The target is a DUF3221 domain-containing protein from Halobacillus.

Target sequence: MKRALFFFLMILIFTACHPGQGEGGLLSKKQVLTIKPDADYIEMKDGAVYTHGVDWIEEKDYTKGERVGIVEEGMANHLPVGAELYTTKEPSGVLIAEYSGDTKRYLVAMGE

Starting binder sequence: SPAALLAAYTEYFKQFLKDNGIDLVIDENYPVDADPDEVVEEYAPGASPETRRRFKRLMRRFQQLQRRRAAAAQ

All structures and binding effects described here are computed predictions, not measurements.

## Variant 1: positions 8, 61 and 65

Relative to the starting design, aspartate in place of Ala8, alanine in place of Arg61 and valine in place of Leu65 make the binder a poorer predicted binder of the target. Neither design docks convincingly, so contacts cannot explain the difference. The starting design remains the running best.

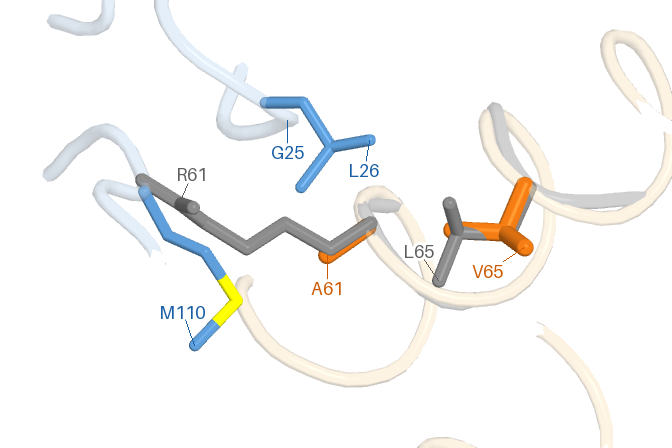
Alanine in place of Arg61 and valine in place of Leu65 near target Gly25, Leu26 and Met110, with the old binder overlaid on the new pose (old side chains gray, new orange, target residues blue). In every panel, a dashed line is a polar contact in that particular model; the text follows the consensus of the predictions, so the two can differ.

## Variant 2: positions 14 and 58

The variant with arginine in place of Lys14 and glutamine in place of Leu58 shows far better predicted binding. A credible pose emerges, with Gln58, on the binder's third helix, against target Glu112, a charged neighbor that may prefer an amide to leucine. Arg14, on the first helix, makes no lasting contact, but either substitution could be responsible. Both are carried forward.

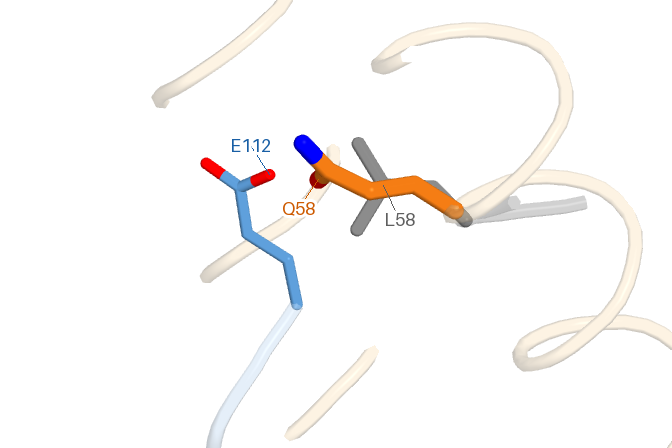
Glutamine in place of Leu58, with target Glu112.

## Variant 3: positions 4 and 65

Histidine in place of Ala4 with phenylalanine in place of Leu65 is predicted to be affinity-enhancing. Both old residues only graze the target. His4 now rests on target Pro91 and Ser92, and Phe65 on target Met110, although binder Arg68 leaves target Glu23. The larger rings plausibly fill space left open before, and both are kept.

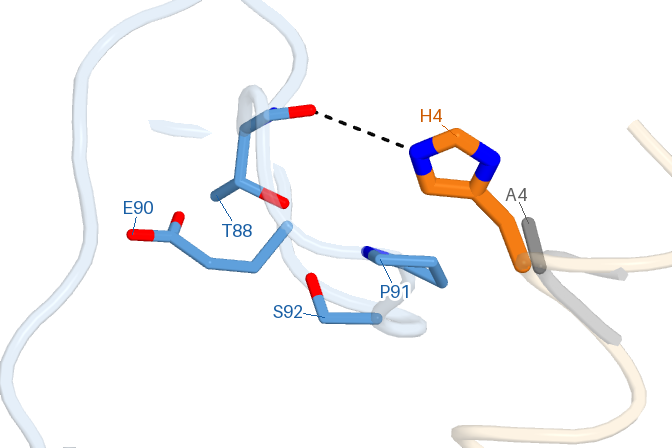
Histidine in place of Ala4, with target Thr88, Glu90, Pro91 and Ser92.

## Variant 4: positions 58 and 65

Relative to the running best, glutamate in place of Gln58 and tyrosine in place of Phe65 make a far poorer predicted binder. Glu58 loses target Glu112, probably because like charges repel, and Tyr65 only brushes target Met110. The pose shifts, and binder Tyr9 loses its hydrogen bond to the backbone of target Glu112. Neither substitution is kept.

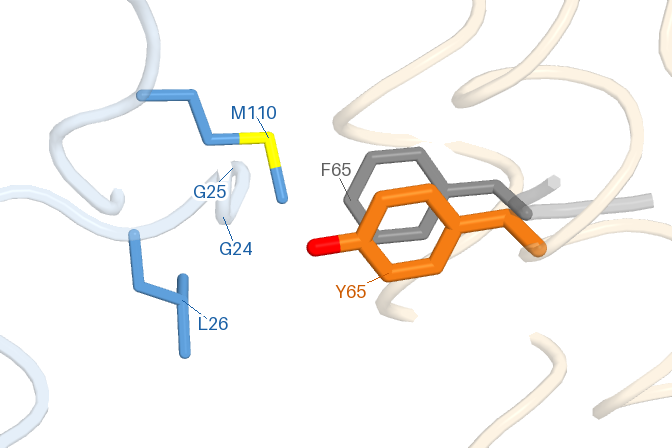
Tyrosine in place of Phe65, with target Gly24, Gly25, Leu26 and Met110.

## Variant 5: positions 11 and 12

The variant with methionine in place of Glu11 and glutamine in place of Tyr12 shows better computed binding. Position 11 stays against target Trp56 but gives up a salt bridge to target Lys60. Position 12 stops packing against target Trp56, Leu107 and Met110, and its hydrogen bond moves from the backbone of target Val108 to that of Gly111. Binder His4 gains hydrogen bonds to target Gly93. These, and a nonpolar partner for the tryptophan, may outweigh the losses. This becomes the running best.

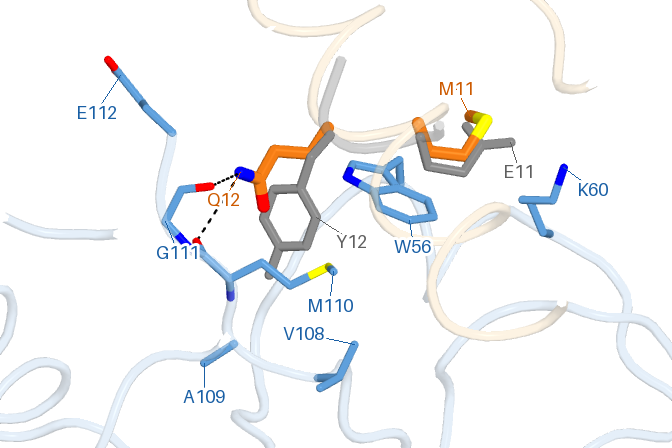
Methionine in place of Glu11 and glutamine in place of Tyr12, with target Trp56, Lys60 and Val108 through Glu112.

## Variant 6: positions 4 and 61

Asparagine in place of His4 with lysine in place of Arg61 is predicted to be strongly affinity-reducing. The smaller Asn4 holds target Ser92 but lets go of Pro91 and Gly93. Lys61 trades target Gly20 and Gly25 for Gly111 and Glu112, while binder Arg57 loses that glutamate. The new contacts apparently do not compensate, and the pair is dropped.

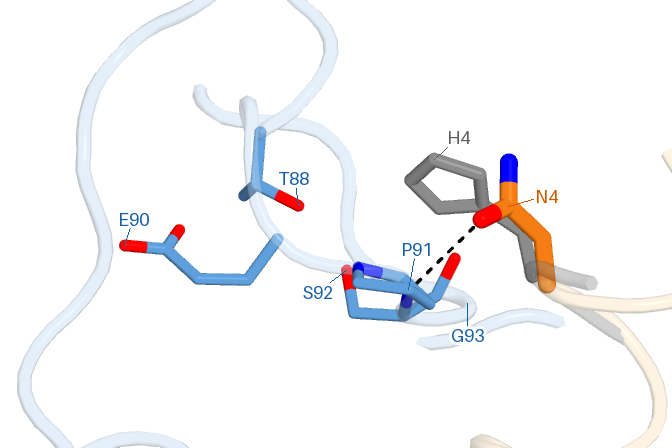
Asparagine in place of His4, with target Pro91, Ser92 and Gly93.

## Variant 7: positions 12 and 58

Arginine in place of Gln12 and valine in place of Gln58 make a poorer predicted binder than the running best. Arg12 retains the hydrogen bond to target Gly111 and adds packing from Met110 to Glu112. Val58 still meets target Glu112, though binder Tyr9 no longer rests there. The contacts do not clearly explain the decline, and neither substitution stays.

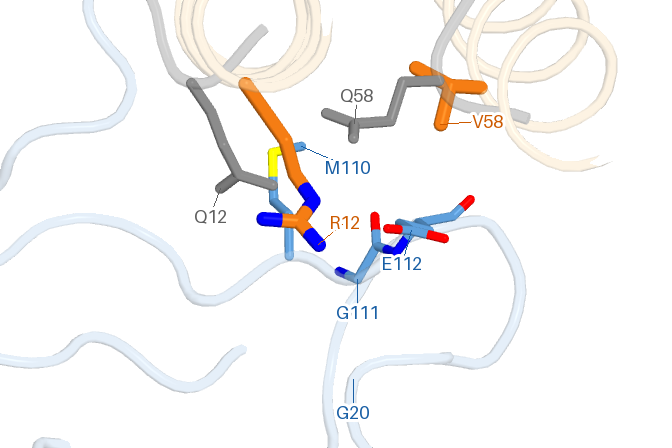
Arginine in place of Gln12 and valine in place of Gln58, with target Met110, Gly111 and Glu112.

## Variant 8: positions 12 and 58

The variant with histidine in place of Gln12 and arginine in place of Gln58 shows far poorer predicted binding. His12 leaves target Gly111 for Leu107, Val108 and Met110, much like the earlier tyrosine, and binder His4 loses its hydrogen bonds to target Gly93. Arg58 lies against target Glu112 without forming a salt bridge. A ring at position 12 may seat the helix less well. The pair is discarded.

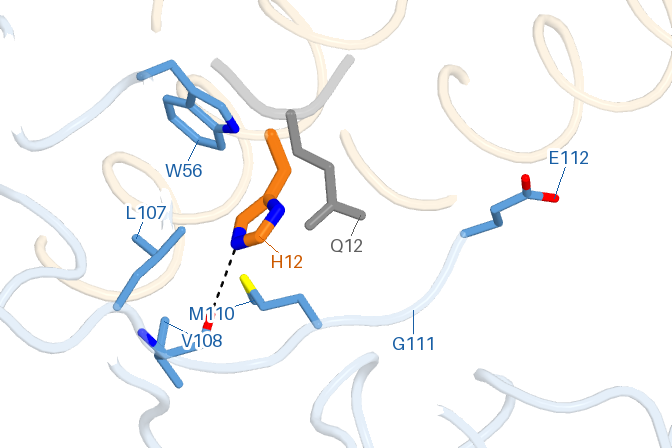
Histidine in place of Gln12, with target Leu107, Val108, Met110 and Gly111.

## Variant 9: positions 15 and 58

Aspartate in place of Gln15 with asparagine in place of Gln58 is computed to be strongly affinity-reducing. Position 15 skims target Trp56 as before. The shorter Asn58 hardly reaches target Glu112, and binder Tyr9 stops packing there. Lost packing or the added negative charge could be responsible. The running best stands.

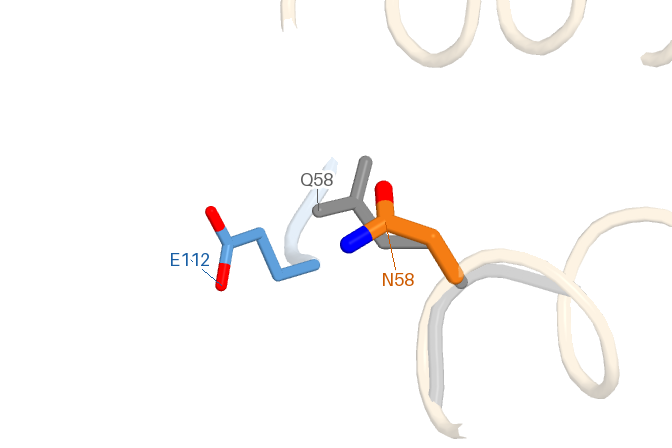
Asparagine in place of Gln58, with target Glu112.

## Variant 10: positions 9 and 12

Relative to the running best, lysine in place of Tyr9 and asparagine in place of Gln12 make a far poorer predicted binder. No reliable pose remains. Tyr9 ordinarily lies on target Met110 and Glu112, while Gln12 hydrogen-bonds to the backbone of target Gly111. Removing the ring and shortening the amide may loosen this whole stretch. Both are set aside.

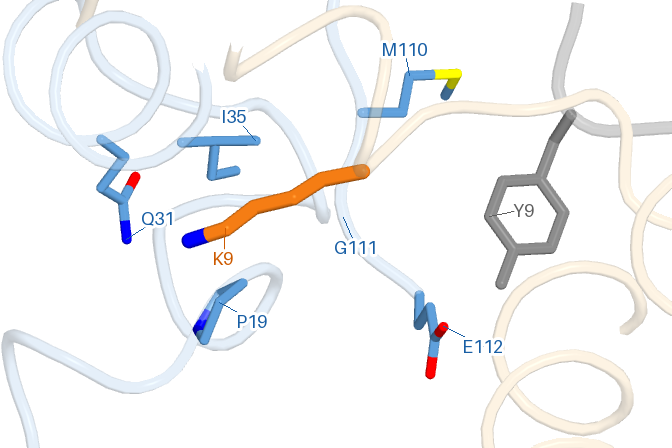
Lysine in place of Tyr9, overlaid on the earlier design's pose, with target Met110, Gly111 and Glu112.

## Variant 11: positions 5 and 15

The variant with methionine in place of both Leu5 and Gln15 shows far poorer modelled binding. Met15 gains packing against target Val54, Trp56 and Leu107, but Met5 loses leucine's fit against target Val108 and Met110. Hydrogen bonds from binder His4 and Gln12 to target Gly93 and Gly111 also disappear. Extra packing in one place seems not to repay losses elsewhere, and the variant is dropped.

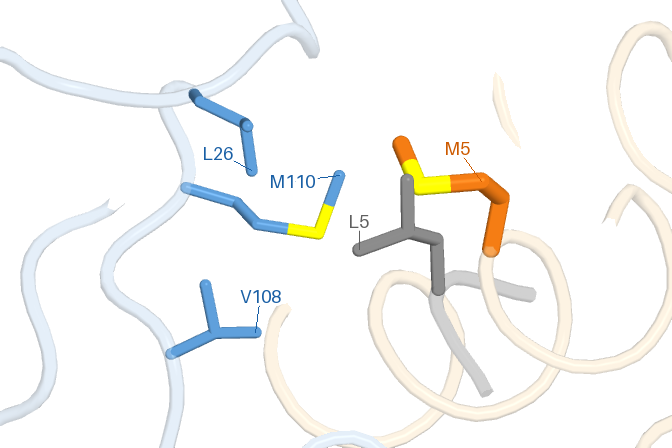
Methionine in place of Leu5, with target Leu26, Val108 and Met110.

## Variant 12: positions 12 and 54

Phenylalanine in place of Gln12 with glutamate in place of Arg54 is predicted to be strongly affinity-reducing. The variant cannot be placed with confidence. A phenyl ring cannot supply glutamine's hydrogen bond to target Gly111, and reversing the charge at position 54 probably turns a salt bridge with target Glu112 into repulsion. Neither is retained.

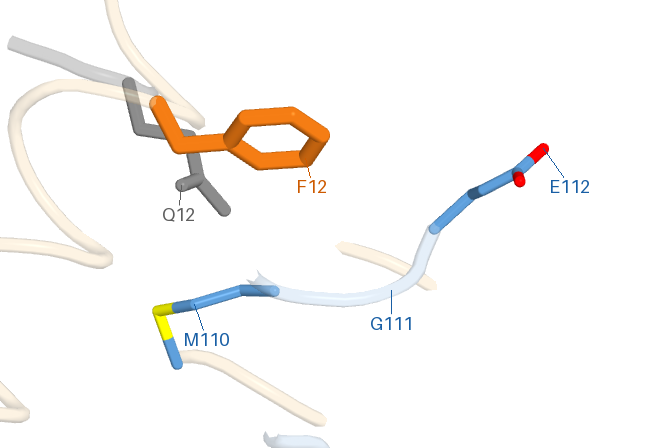
Phenylalanine in place of Gln12, with target Met110, Gly111 and Glu112.

## Variant 13: positions 8 and 9

Leucine in place of Ala8 and glutamine in place of Tyr9 make a far poorer predicted binder than the running best. The pose becomes uncertain. Ala8 sits lightly among target Trp56, Ser92, Gly93, Leu107, Val108 and Met110, where leucine may not fit, and glutamine lacks the ring that Tyr9 lays on target Met110. Both are rejected.

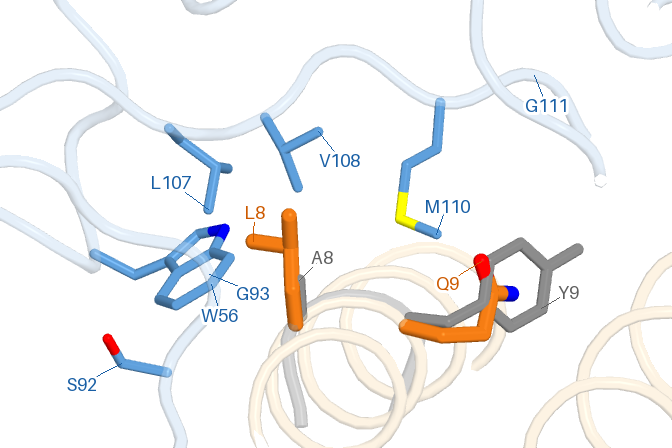
Leucine in place of Ala8 and glutamine in place of Tyr9, overlaid on the earlier design's pose, with target Trp56, Ser92, Leu107 and Met110.

## Variant 14: positions 15, 58 and 65

The variant with alanine in place of Gln15, methionine in place of Gln58 and tryptophan in place of Phe65 shows poorer predicted binding. Ala15 loses a faint contact with target Trp56, Met58 stays on target Glu112, and Trp65 keeps target Met110 while hydrogen-bonding to the backbone of Gly24. Binder Arg57 leaves target Glu112. These mixed changes point to no single cause, and none is kept.

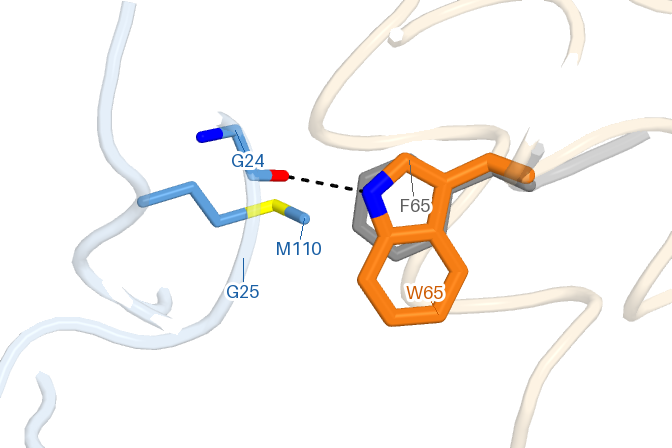
Tryptophan in place of Phe65, with target Gly24, Gly25 and Met110.

## Variant 15: positions 4, 7 and 58

Leucine in place of His4, histidine in place of Ala7 and asparagine in place of Gln58 are together predicted to be affinity-enhancing. Leu4 covers target Pro91, Ser92 and Gly93 without histidine's hydrogen bonds. Where Ala7 meets target Pro91 and Ser92, His7 keeps Ser92 and reaches Lys60 and Tyr62, hydrogen-bonding to the latter. Asn58 stays on target Glu112.

The pose shifts: binder Met11 gains target Ile57 and Leu107, and binder Gln12 exchanges target Gly111 for Met110. The first helix's wider reach may explain the gain, though no substitution is isolated. All three are carried forward.

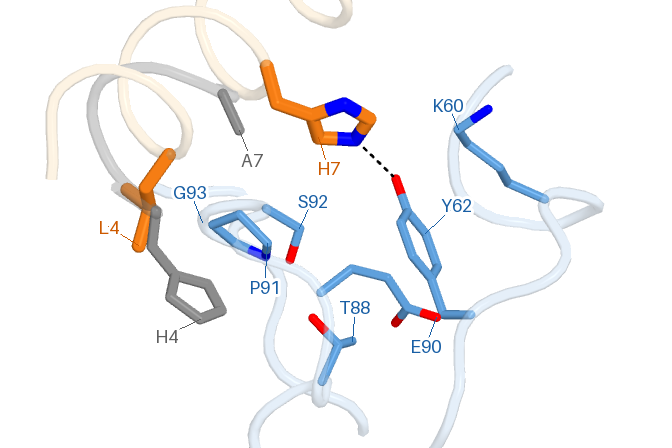
Leucine in place of His4 and histidine in place of Ala7, with target Lys60, Tyr62, Pro91, Ser92 and Gly93.

## Variant 16: positions 9 and 15

Relative to the running best, asparagine in place of Tyr9 and phenylalanine in place of Gln15 make a far poorer predicted binder. No convincing pose is found. In the running best, Gln15 rests on target Val54 and Asp55 and hydrogen-bonds to the aspartate, which a phenyl ring cannot do. Asn9 probably also forfeits tyrosine's packing on target Met110. The pair is dropped.

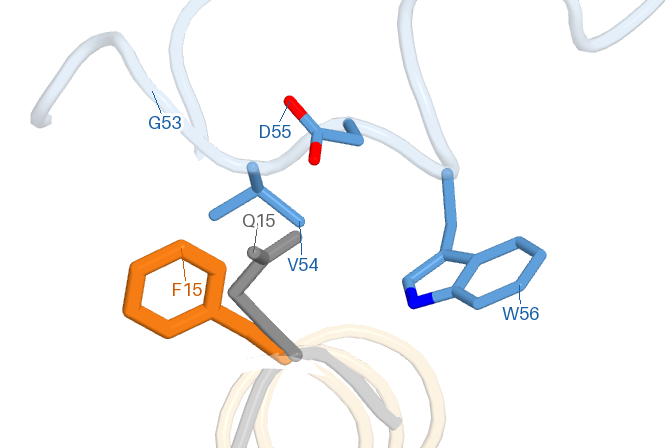
Phenylalanine in place of Gln15, overlaid on the earlier design's pose, with target Gly53 through Trp56.

## Variant 17: positions 1 and 65

The variant with aspartate in place of Ser1 and leucine in place of Phe65 shows essentially unchanged predicted binding. Position 1 only grazes target Pro91 either way. Leu65 loses most of phenylalanine's contact with target Met110, suggesting that this contact matters little in the present pose. The running best stays.

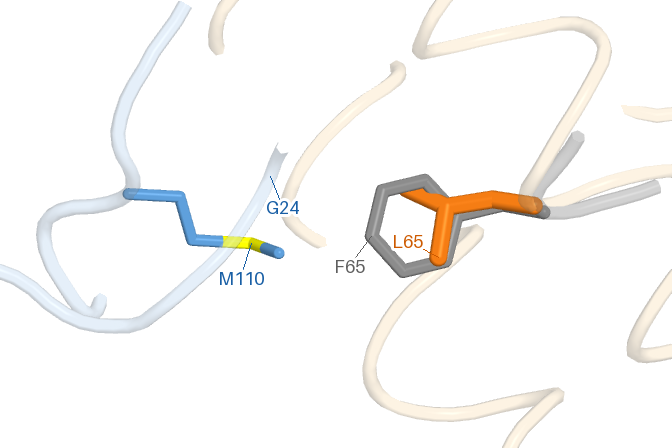
Leucine in place of Phe65, with target Gly24 and Met110.

## Variant 18: positions 14 and 15

Lysine in place of Arg14 with methionine in place of Gln15 is computed to be strongly affinity-reducing. The binder no longer docks reliably. In the running best, Arg14 lies against target Trp56 and hydrogen-bonds to it through the binder backbone. Lysine keeps the charge but may pack less well without the flat guanidinium group, and methionine lacks an amide to offer target Asp55. Neither is kept.

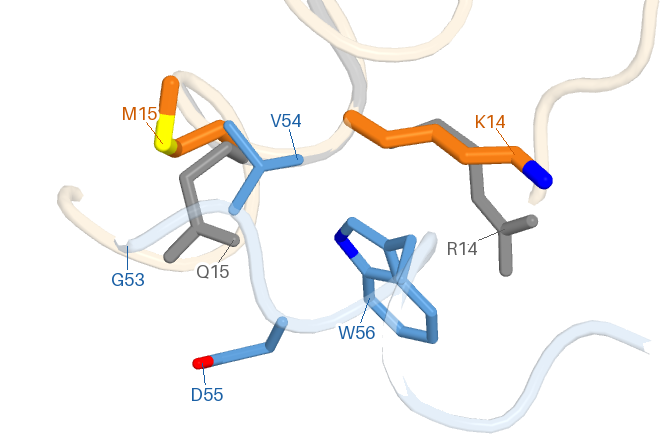
Lysine in place of Arg14 and methionine in place of Gln15, overlaid on the earlier design's pose, with target Gly53 through Trp56.

## Variant 19: positions 7 and 57

Arginine in place of His7 and leucine in place of Arg57 make a far poorer predicted binder than the running best. There is no trustworthy pose to inspect. Arginine may not fit where histidine meets target Lys60, Tyr62 and Ser92, and may be repelled by the lysine. Leu57 removes a positive charge beside target Glu112. Both are discarded.

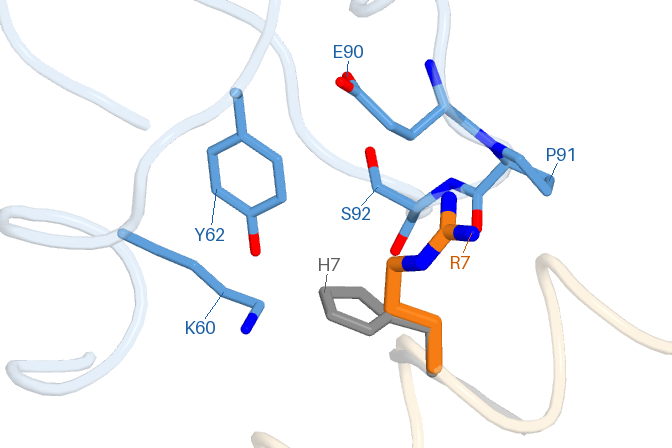
Arginine in place of His7, overlaid on the earlier design's pose, with target Lys60, Tyr62 and Ser92.

## What this target wants from a binder

The best design overall is variant 15, with a confidently modelled interface and far better predicted binding than the start.

Final binder sequence: SPALLLHAYTMQFRQFLKDNGIDLVIDENYPVDADPDEVVEEYAPGASPETRRRFKRNMRRFQQFQRRRAAAAQ

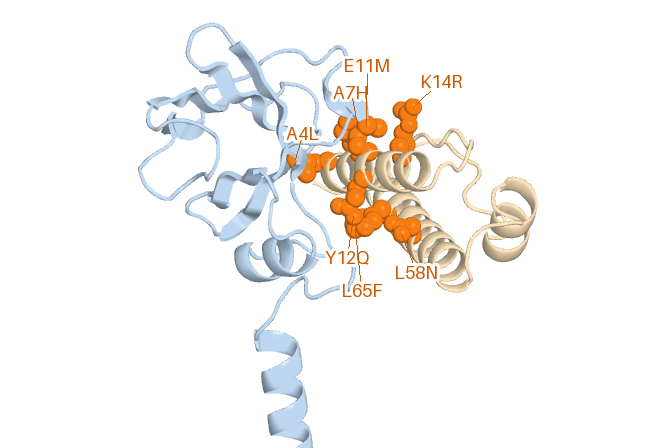
The final complex, with the target pale blue, the binder pale orange and side chains that differ from the start as orange spheres.

The predictions favor an interface carried mainly by the binder's first helix, although every variant combines substitutions, so individual preferences are inferences. Nonpolar and aromatic side chains supply the packing: binder Ala3 and Leu4 at the target's Pro91 loop, Leu5 and Tyr9 on target Met110, and Met11 on target Trp56, Ile57 and Leu107. Polar side chains supply hydrogen bonds, from binder His7 to target Tyr62, Gln12 to the backbone of target Met110, and Gln15 to target Asp55. Binder Arg14 and Lys18 lie against target Trp56, and the lysine forms a salt bridge with target Asp55.

On the third helix, the predictions favor positive or neutral polar side chains around target Glu112, here binder Arg54, Arg57 and Asn58. Binder Arg61 rests on target Glu23 and Gly24, and position 65, beside target Met110, appears to accept phenylalanine or leucine.

They disfavor acidic residues facing target Glu112 and, in the binder, a larger side chain at position 8, loss of the ring at position 9, a ring at position 12, and replacement of Gln15.